# Nanobody contacts with the gliding motility lipoprotein GldH

Target, *Flavobacterium* GldH: MKKILFVFAMLLLISCNGKTVYSESGDVPENRWQKADIKTYEFEIDQAATQYEIEVLMSYVYGSQVRPLPLIAEITYPDGQMRSSEFSLEFKNAGEDLGDCSGDFCDIAQKIPTQETLVPGKYKLRLMHNSNEPFVANVLNLGIRVSQLND

Starting nanobody: QVQLQESGGGLVQAGGSLRLSCATSTHLDDLSAMAWFRQAPGKEREFVAVLMLLFGRPDYANSVKNRFTISRDNAKNTVYLQMNSLKPEDTAVYYCAAAERGGNHRYPENYDNWGQGTQVTVSS

In silico complex, binder last:
Amino acid sequence: MKKILFVFAMLLLISCNGKTVYSESGDVPENRWQKADIKTYEFEIDQAATQYEIEVLMSYVYGSQVRPLPLIAEITYPDGQMRSSEFSLEFKNAGEDLGDCSGDFCDIAQKIPTQETLVPGKYKLRLMHNSNEPFVANVLNLGIRVSQLND
Amino acid sequence: QVQLQESGGGLVQAGGSLRLSCATSTHLDDLSAMAWFRQAPGKEREFVAVLMLLFGRPDYANSVKNRFTISRDNAKNTVYLQMNSLKPEDTAVYYCAAAERGGNHRYPENYDNWGQGTQVTVSS
């Protein structure tokens, strides 16, 4: 009951607030990000000649993420071409938390590497983890944010 | 440099309410967290509340939980601290702080940007 209602509430956020063009996030069932649980996002860019970035968003239990988490982002561009980006989420640098932590929880946003200027049109992004484990434990929320960089 | 300006402090009787405001010179979307700390005479500056801005997640010191509420207004680049059921032990100078980077946001050392403080006095 509770997780079904929460999922419905999280699906409605498309925001254009200052730099943000698109933001969507949602619960991770049982706080375990399963390898087969591919998160899919669809968004549209409507302004040319502006630089954009795409970030992965994650909320997690404080102290639970000590090693970099390998991720794969598959992006389908408006022309139908699909490109894959392999990268890692970094949670710590020299022992310090990179996320925004308070109490029992941390929130982090990190750039998904792209090599190209994002052109106007419709995009599809598929996000999955590439760790050695069948699931990543203690992950509460996952999402992406698309932002306009050149204001 | 992010500029912070607090307002809303004053004198109030025990059991009363007060709302503090902290206006920033930048969009809240450019910040990692905004927090309130307080310092009573002869005491160390202590954590009161934080709003972690990425997911809008609040966190509170145990002494103020269920009495204080932190919230935001993105259009005004402002964070609020609603203080209800005030007690004499809430008397302090209240400071707004903003973080541009990650870390443990309960610690003052994580904040490079601070307001000048606003006095809250709760009479018995």
């Amino acid at each position: 009951m509770k997780k079904i209602l929460f999922v419905f509430a999280m699906l409605l956020l498309i925001s254009c607030n200052g730099k943000t063009v698109y933001s969507e996030s949602g619960d991770v069932p049982e706080n375990r990000w399963q390898k087969a649980d591919i998160k899919t996002y669809e968004f549209e860019i409507d302004q040319a000649a502006t630089q954009y970035e795409i970030e992965v968003l994650m909320s997690y239990v404080y102290g639970s993420q000590v090693r970099p988490l390998p991720l794969i982002a598959e992006i389908t561009y408006p022309d139908g071409q699909m490109r894959s980006s392999e990268f890692s989420l970094e949670f710590k640098n020299a022992g310090e938390d990179l996320g925004d932590c308070s109490g029992d929880f941390c929130d982090i946003a990190q750039k998904i590497p792209t090599q190209e200027t994002l052109v106007p049109g419709k995009y599809k992004l598929r996000l999955m983890h590439n760790s050695n484990e069948p699931f990543v434990a203690n992950v509460l929320n996952l999402g992406i944010r698309v932002s306009q960089l050149n204001d | 440099q992010v500029q912070l300006q607090e307002s809303g402090g004053g004198l109030v009787q025990a059991g009363g309410s007060l709302r503090l405001s902290c206006a920033t010179s930048t969009h809240l979307d450019d910040l990692s967290a905004m927090a309130w700390f307080r310092q009573a005479p002869g005491k160390e500056r202590e954590f009161v509340a934080v709003l972690m801005l990425l997911f809008g997640r609040p966190d509170y010191a145990n002494s103020v939980k269920n009495r204080f509420t932190i919230s935001r207004d993105n259009a005004k680049n402002t964070v609020y601290l609603q203080m209800n059921s005030l007690k004499p032990e809430d008397t302090a100078v209240y400071y707004c702080a903003a973080a541009e980077r990650g870390g443990n946001h309960r610690y003052p050392e994580n904040y490079d940007n601070w307001g000048q403080g606003t006095q809250v006095t709760v009479s018995s």

The site comprises the target's Asp97–Gly103 loop region, a strand surface including Leu57–Ser59 and Asp107–Ala109, and the Asn17–Thr20 loop. All structures and binding effects are model predictions, which experiments might contradict.

Numbering is sequential along each chain, without an antibody scheme. Edited residues belong to the binder and their contact partners to the target. Each mutant is made from, and compared with, the template, meaning the best design so far.

## The target loops and neighbouring strands

The first mutant combines Asp59Ser and Asn104Trp. In CDR2, Asp59 hydrogen-bonds to target Ser102 and the Gly103 backbone, while Asn104 in CDR3 only grazes Cys101. With both edits in place, predicted binding falls sharply. No reliable complex emerges, so the cause is unresolved.

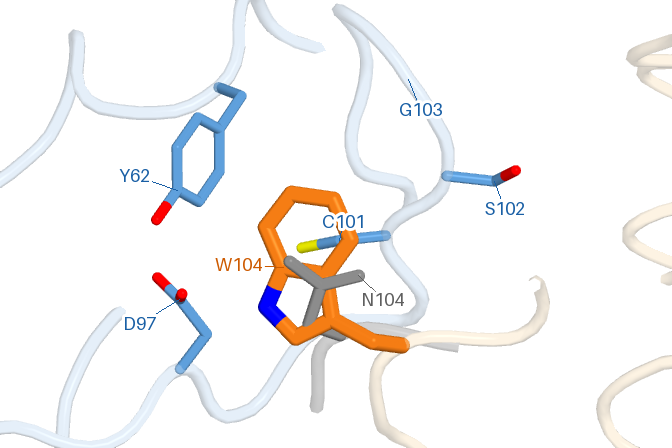
Asn104Trp near target Cys101 and Ser102, with the old side chain gray, the new one orange and target residues blue. In every panel, a dashed line is a polar contact in that particular model; the text follows the consensus of the predictions, so the two can differ.

Asp29Glu, in CDR1, is paired with Asn104Ser. Asp29 makes only faint contact with target Asn17 and Thr20. According to the prediction, the pair makes the binder worse at holding the target. Glu29 gains hydrogen bonds to Thr20 and Ser104 remains peripheral, so the contacts do not explain the decline.

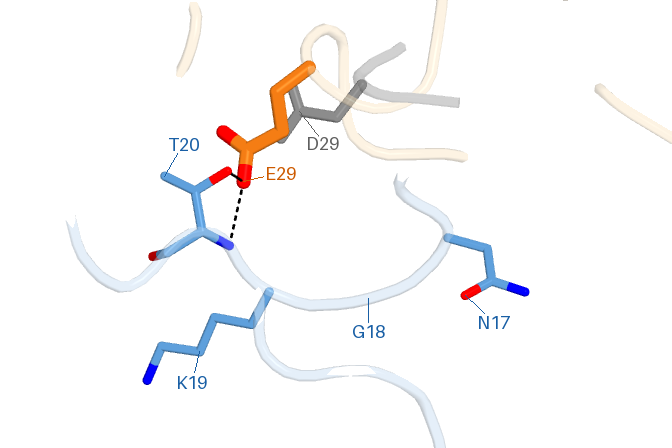
Asp29Glu with target Asn17 through Thr20.

Arg57Thr accompanies Gly102Ser. Arg57, in CDR2, hydrogen-bonds to target Ser59, rests against Phe105 and forms a salt bridge with Asp107; Gly102, in CDR3, skims Asp97–Asp100. In this model, the mutant appears to bind less well. The new serine hydrogen-bonds to Asp100 as binder Ser32 stops doing so. Short, neutral Thr57 hardly reaches the target, and the lost charge pairing may contribute.

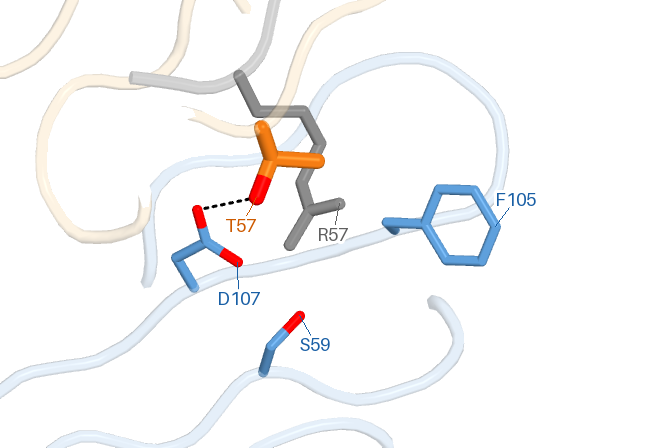
Arg57Thr with target Ser59, Phe105 and Asp107.

Asp59Asn and Asn104Ile alter the hydrogen-bonding partner of target Ser102 and the loose neighbour of Cys101. The computed direction of binding is steeply downward. The model cannot place this mutant reliably. Losing the carboxylate could matter, but so could the isoleucine.

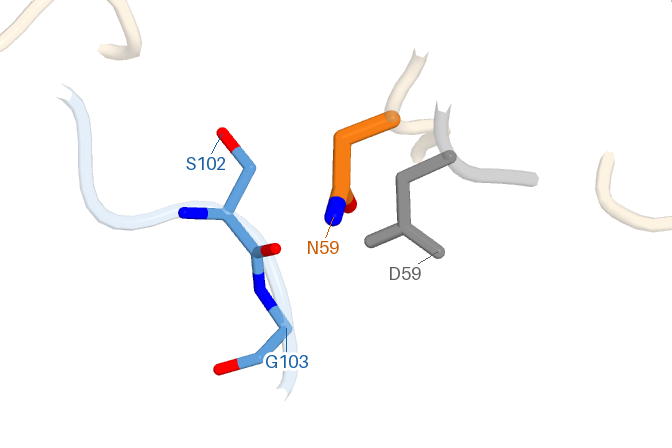
Asp59Asn with target Ser102 and Gly103.

Phe55Asn is combined with His105Val. Phe55, in CDR2, covers target Leu57–Ser59, Asp107 and Asn141; His105, in CDR3, hydrogen-bonds to Asp100 and pairs backbones with Cys101. The predicted effect is strongly affinity-reducing. No dependable structure results, and either the lost aromatic surface or the lost polar partner could be responsible.

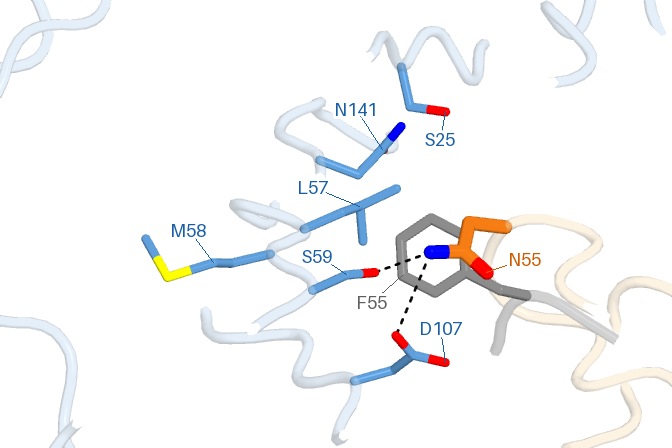
Phe55Asn with target Leu57, Met58, Ser59, Asp107 and Asn141.

Asp59Glu alone lengthens the side chain that engages target Ser102 and Gly103 while keeping its charge. The model suggests much poorer binding. Glu59 retains Ser102 but loses the Gly103 backbone, and CDR3 loses hydrogen bonds to Gly99 and from His105 to Asp100. Precise reach appears to matter, since charge alone is insufficient.

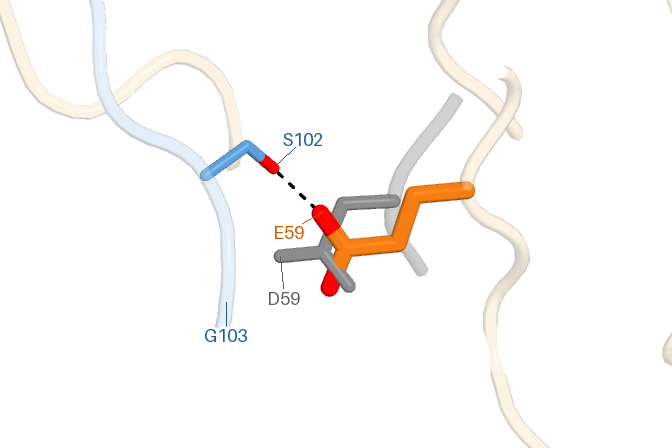
Asp59Glu with target Ser102 and Gly103.

## The strand surface and the Asp100 region

Leu54Ile changes a CDR2 residue lying against target Asp107, Ile108 and Ala109. With this edit in place, predicted binding rises. Ile54 keeps those contacts and adds Leu57, while binder Phe55 reaches Ser25 and Asp29 hydrogen-bonds to Thr20. Branching nearer the backbone probably fits the strand surface better. This mutant becomes the template.

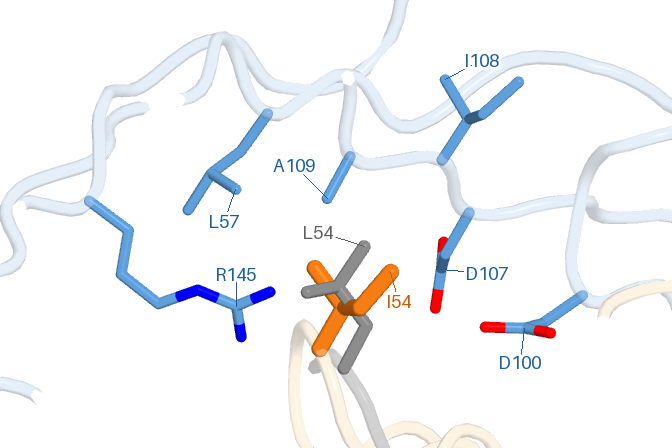
Leu54Ile with target Leu57 and Asp107 through Ala109.

Ser32Asn is paired with Gly103Arg. Ser32, in CDR1, hydrogen-bonds to target Asp100, and Gly103, in CDR3, pairs its backbone with Gly99 and Cys101. The prediction makes this binder far worse at holding the target. Asn32 loses its hydrogen bond, Arg103 trades the pairing for a backbone bond to Asp100, and binder Ile54 leaves Ile108 and Ala109. Either edit may disturb how the binder sits.

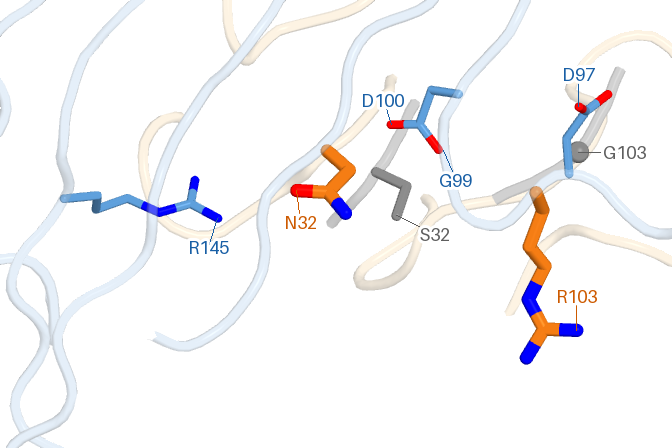
Gly103Arg and Ser32Asn with target Asp97, Gly99, Asp100 and Arg145.

Ala99Ser and His105Lys both lie in CDR3. Ala99 has no stable target contact, whereas His105 engages Asp100 and the Cys101 backbone. In this model, the pair appears to improve binding. Ser99 still lacks a partner, Lys105 keeps the backbone bond and forms a salt bridge with Asp100, and binder Gly103 adds a backbone bond to Asp97. Charge pairing is a plausible reason, though neither edit is isolated. Both enter the template.

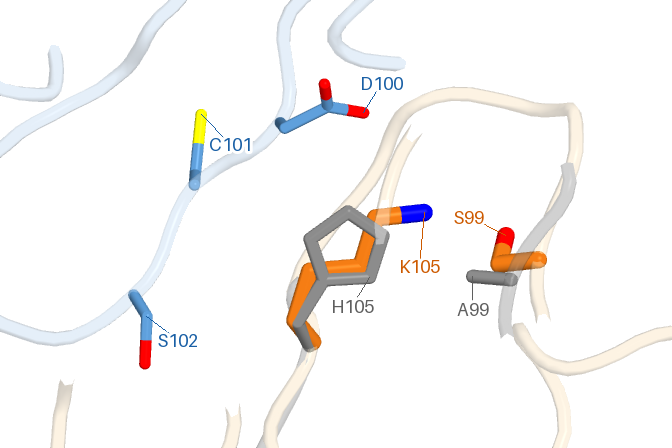
His105Lys and Ala99Ser with target Asp100, Cys101 and Ser102.

Gly103Lys alone replaces the glycine whose backbone now bonds to target Asp97, Gly99 and Cys101. Modelled binding moves steeply downward. Of that pairing only Gly99 remains, and binder Arg57 loses its hydrogen bond to Ser59. As with arginine here, a long side chain probably prevents the close backbone approach that glycine allows.

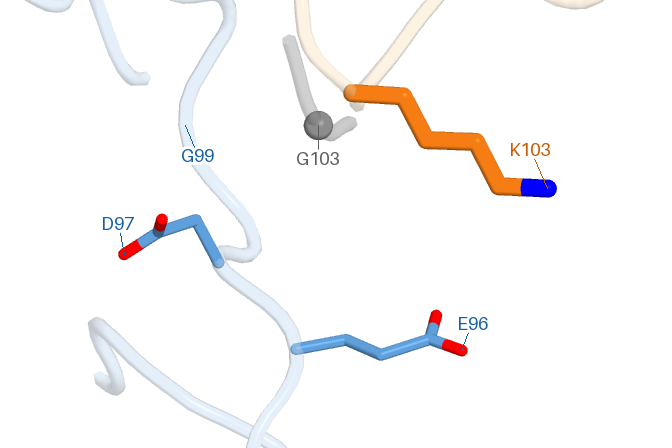
Gly103Lys with target Glu96, Asp97 and Gly99.

Ser32Arg comes with Met52Arg. Ser32 hydrogen-bonds to target Asp100, and Met52, in CDR2, lies along Asp100–Ser102. Together they are predicted to enhance affinity. Arg32 forms a salt bridge with Asp100 and bonds to the Leu98 backbone. Arg52 hydrogen-bonds to Ser102 and takes over the Phe105 contact and Asp107 salt bridge from binder Arg57, which also releases Ser59. Long cationic side chains seem to suit this acidic patch, although their separate contributions are unknown. Both are carried forward.

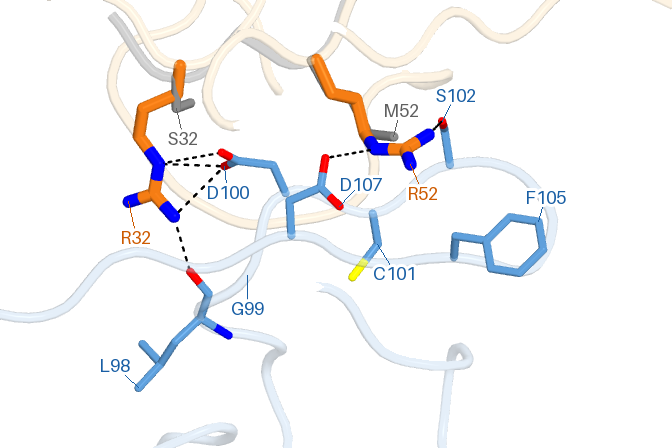
Met52Arg and Ser32Arg with target Leu98, Asp100, Ser102, Phe105 and Asp107.

Gly102Ser now appears alone, at the glycine skimming target Asp97–Asp100. The model suggests essentially unchanged binding. The serine bonds to the Asp97 backbone and touches Leu98, while framework Ala75 loses its bond to Asn17. A small side chain seems tolerated, but the template is retained.

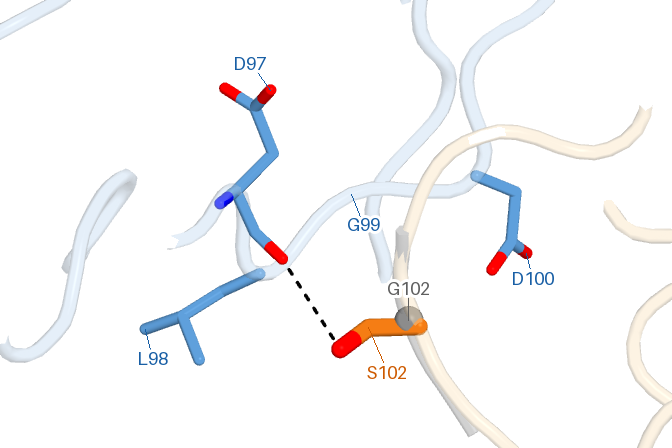
Gly102Ser with target Asp97 through Asp100.

## The Asn141 surface and the edges of the site

Phe55Tyr is combined with Asp59Gly. Phe55 spans the strands from target Ser25 to Asn141, and Asp59 holds Ser102 and Gly103. With these edits in place, predicted binding falls sharply. Tyr55 gains hydrogen bonds to Leu57, Met58 and Asn141 but leaves Ser25, while Gly59 loses the loop hydrogen bonds. That loss fits the other position 59 mutants, though tyrosine's own effect remains unknown.

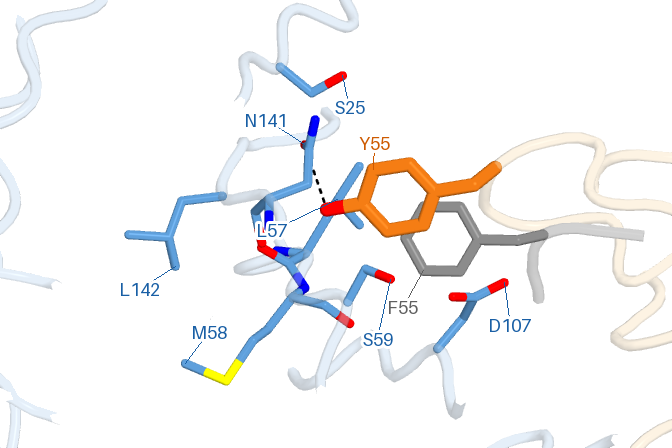
Phe55Tyr with target Ser25, Leu57, Met58 and Asn141.

Phe55Arg alone replaces the ring covering that strand surface. According to the prediction, it leaves the binder far worse at holding the target. Arg55 hydrogen-bonds to Ser59 and Asn141 but abandons Ser25, Leu57 and Met58, and several contacts with the Asn17–Thr20 loop disappear. Polar bonds apparently cannot replace the phenyl ring's broad fit.

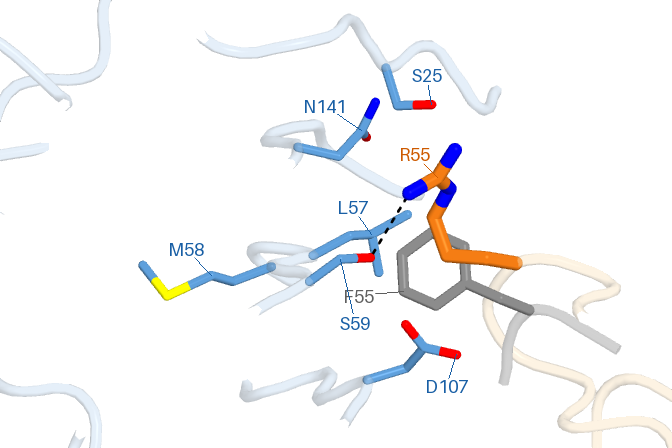
Phe55Arg with target Ser25, Leu57, Met58, Ser59 and Asn141.

Asp29His alters a residue that now touches target Gly18 and hydrogen-bonds to Lys19 and Thr20. In this model, binding appears no better or worse. His29 keeps a bond to Thr20, adds one to Ser147 and rests against Lys19 and Arg145, while binder Ala75 releases Asn17. Gains and losses may cancel, and the template stands.

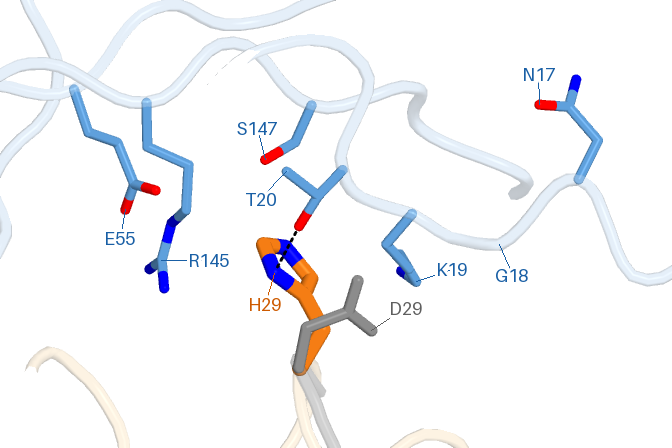
Asp29His with target Lys19, Thr20, Arg145 and Ser147.

Gly102Lys and Arg106Leu change CDR3 residues that lightly brush target Asp97–Asp100 and Ser102–Gly103, respectively. The computed direction of binding is downward. Lys102 meets Leu98 without forming a salt bridge, and Leu106 touches Ser102. Binder Asp29 and Ala75 lose contacts with the Asn17–Thr20 loop, hinting at a shift that cannot be assigned to either edit.

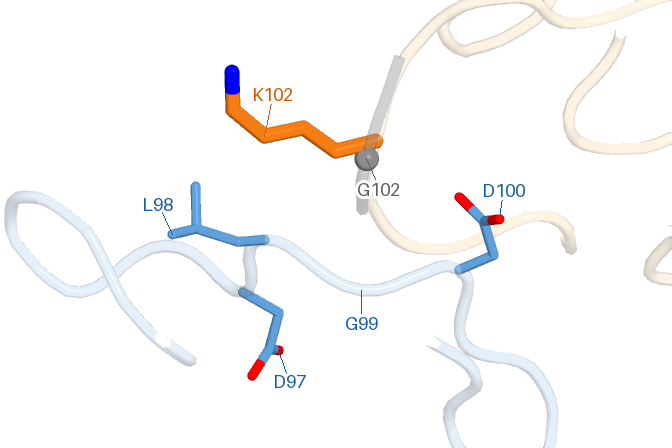
Gly102Lys with target Asp97 through Asp100.

## The whole interface

The best design carries Ser32Arg, Met52Arg, Leu54Ile, Ala99Ser and His105Lys. It is predicted to bind far better than the starting nanobody, with a confidently modelled interface.

Final nanobody: QVQLQESGGGLVQAGGSLRLSCATSTHLDDLRAMAWFRQAPGKEREFVAVLRLIFGRPDYANSVKNRFTISRDNAKNTVYLQMNSLKPEDTAVYYCAASERGGNKRYPENYDNWGQGTQVTVSS

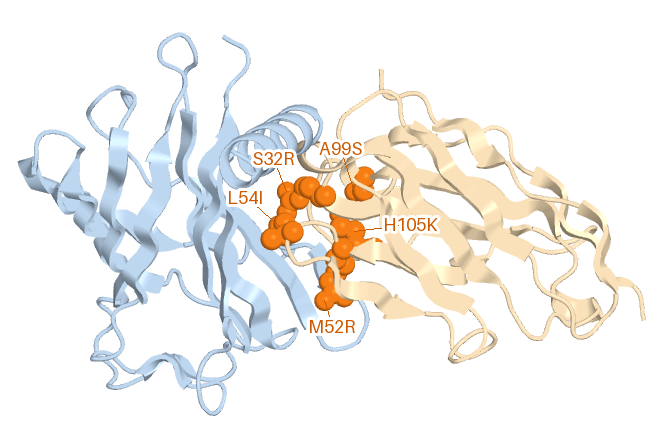
The final complex, with the target pale blue, the binder pale orange and side chains differing from the start as orange spheres.

The predictions favor positive charge facing target Asp100 and Asp107, supplied by binder Arg32, Arg52 and Lys105, although these are tested only in paired edits. On the strands they favor hydrophobic shape, with isoleucine at binder position 54 and phenylalanine at 55. Against the target's Asp97–Gly103 loop region, they favor aspartate at binder position 59 for its reach and glycine at 103 for backbone pairing. Binder positions 29 and 102 accept histidine and serine, respectively, without benefit.

The same predictions argue against replacing binder Asp59, even with glutamate, against long side chains at 103, and against arginine at 55. Added hydrogen bonds or positive charge do not by themselves improve predicted binding, and appear useful only where the existing fit is preserved.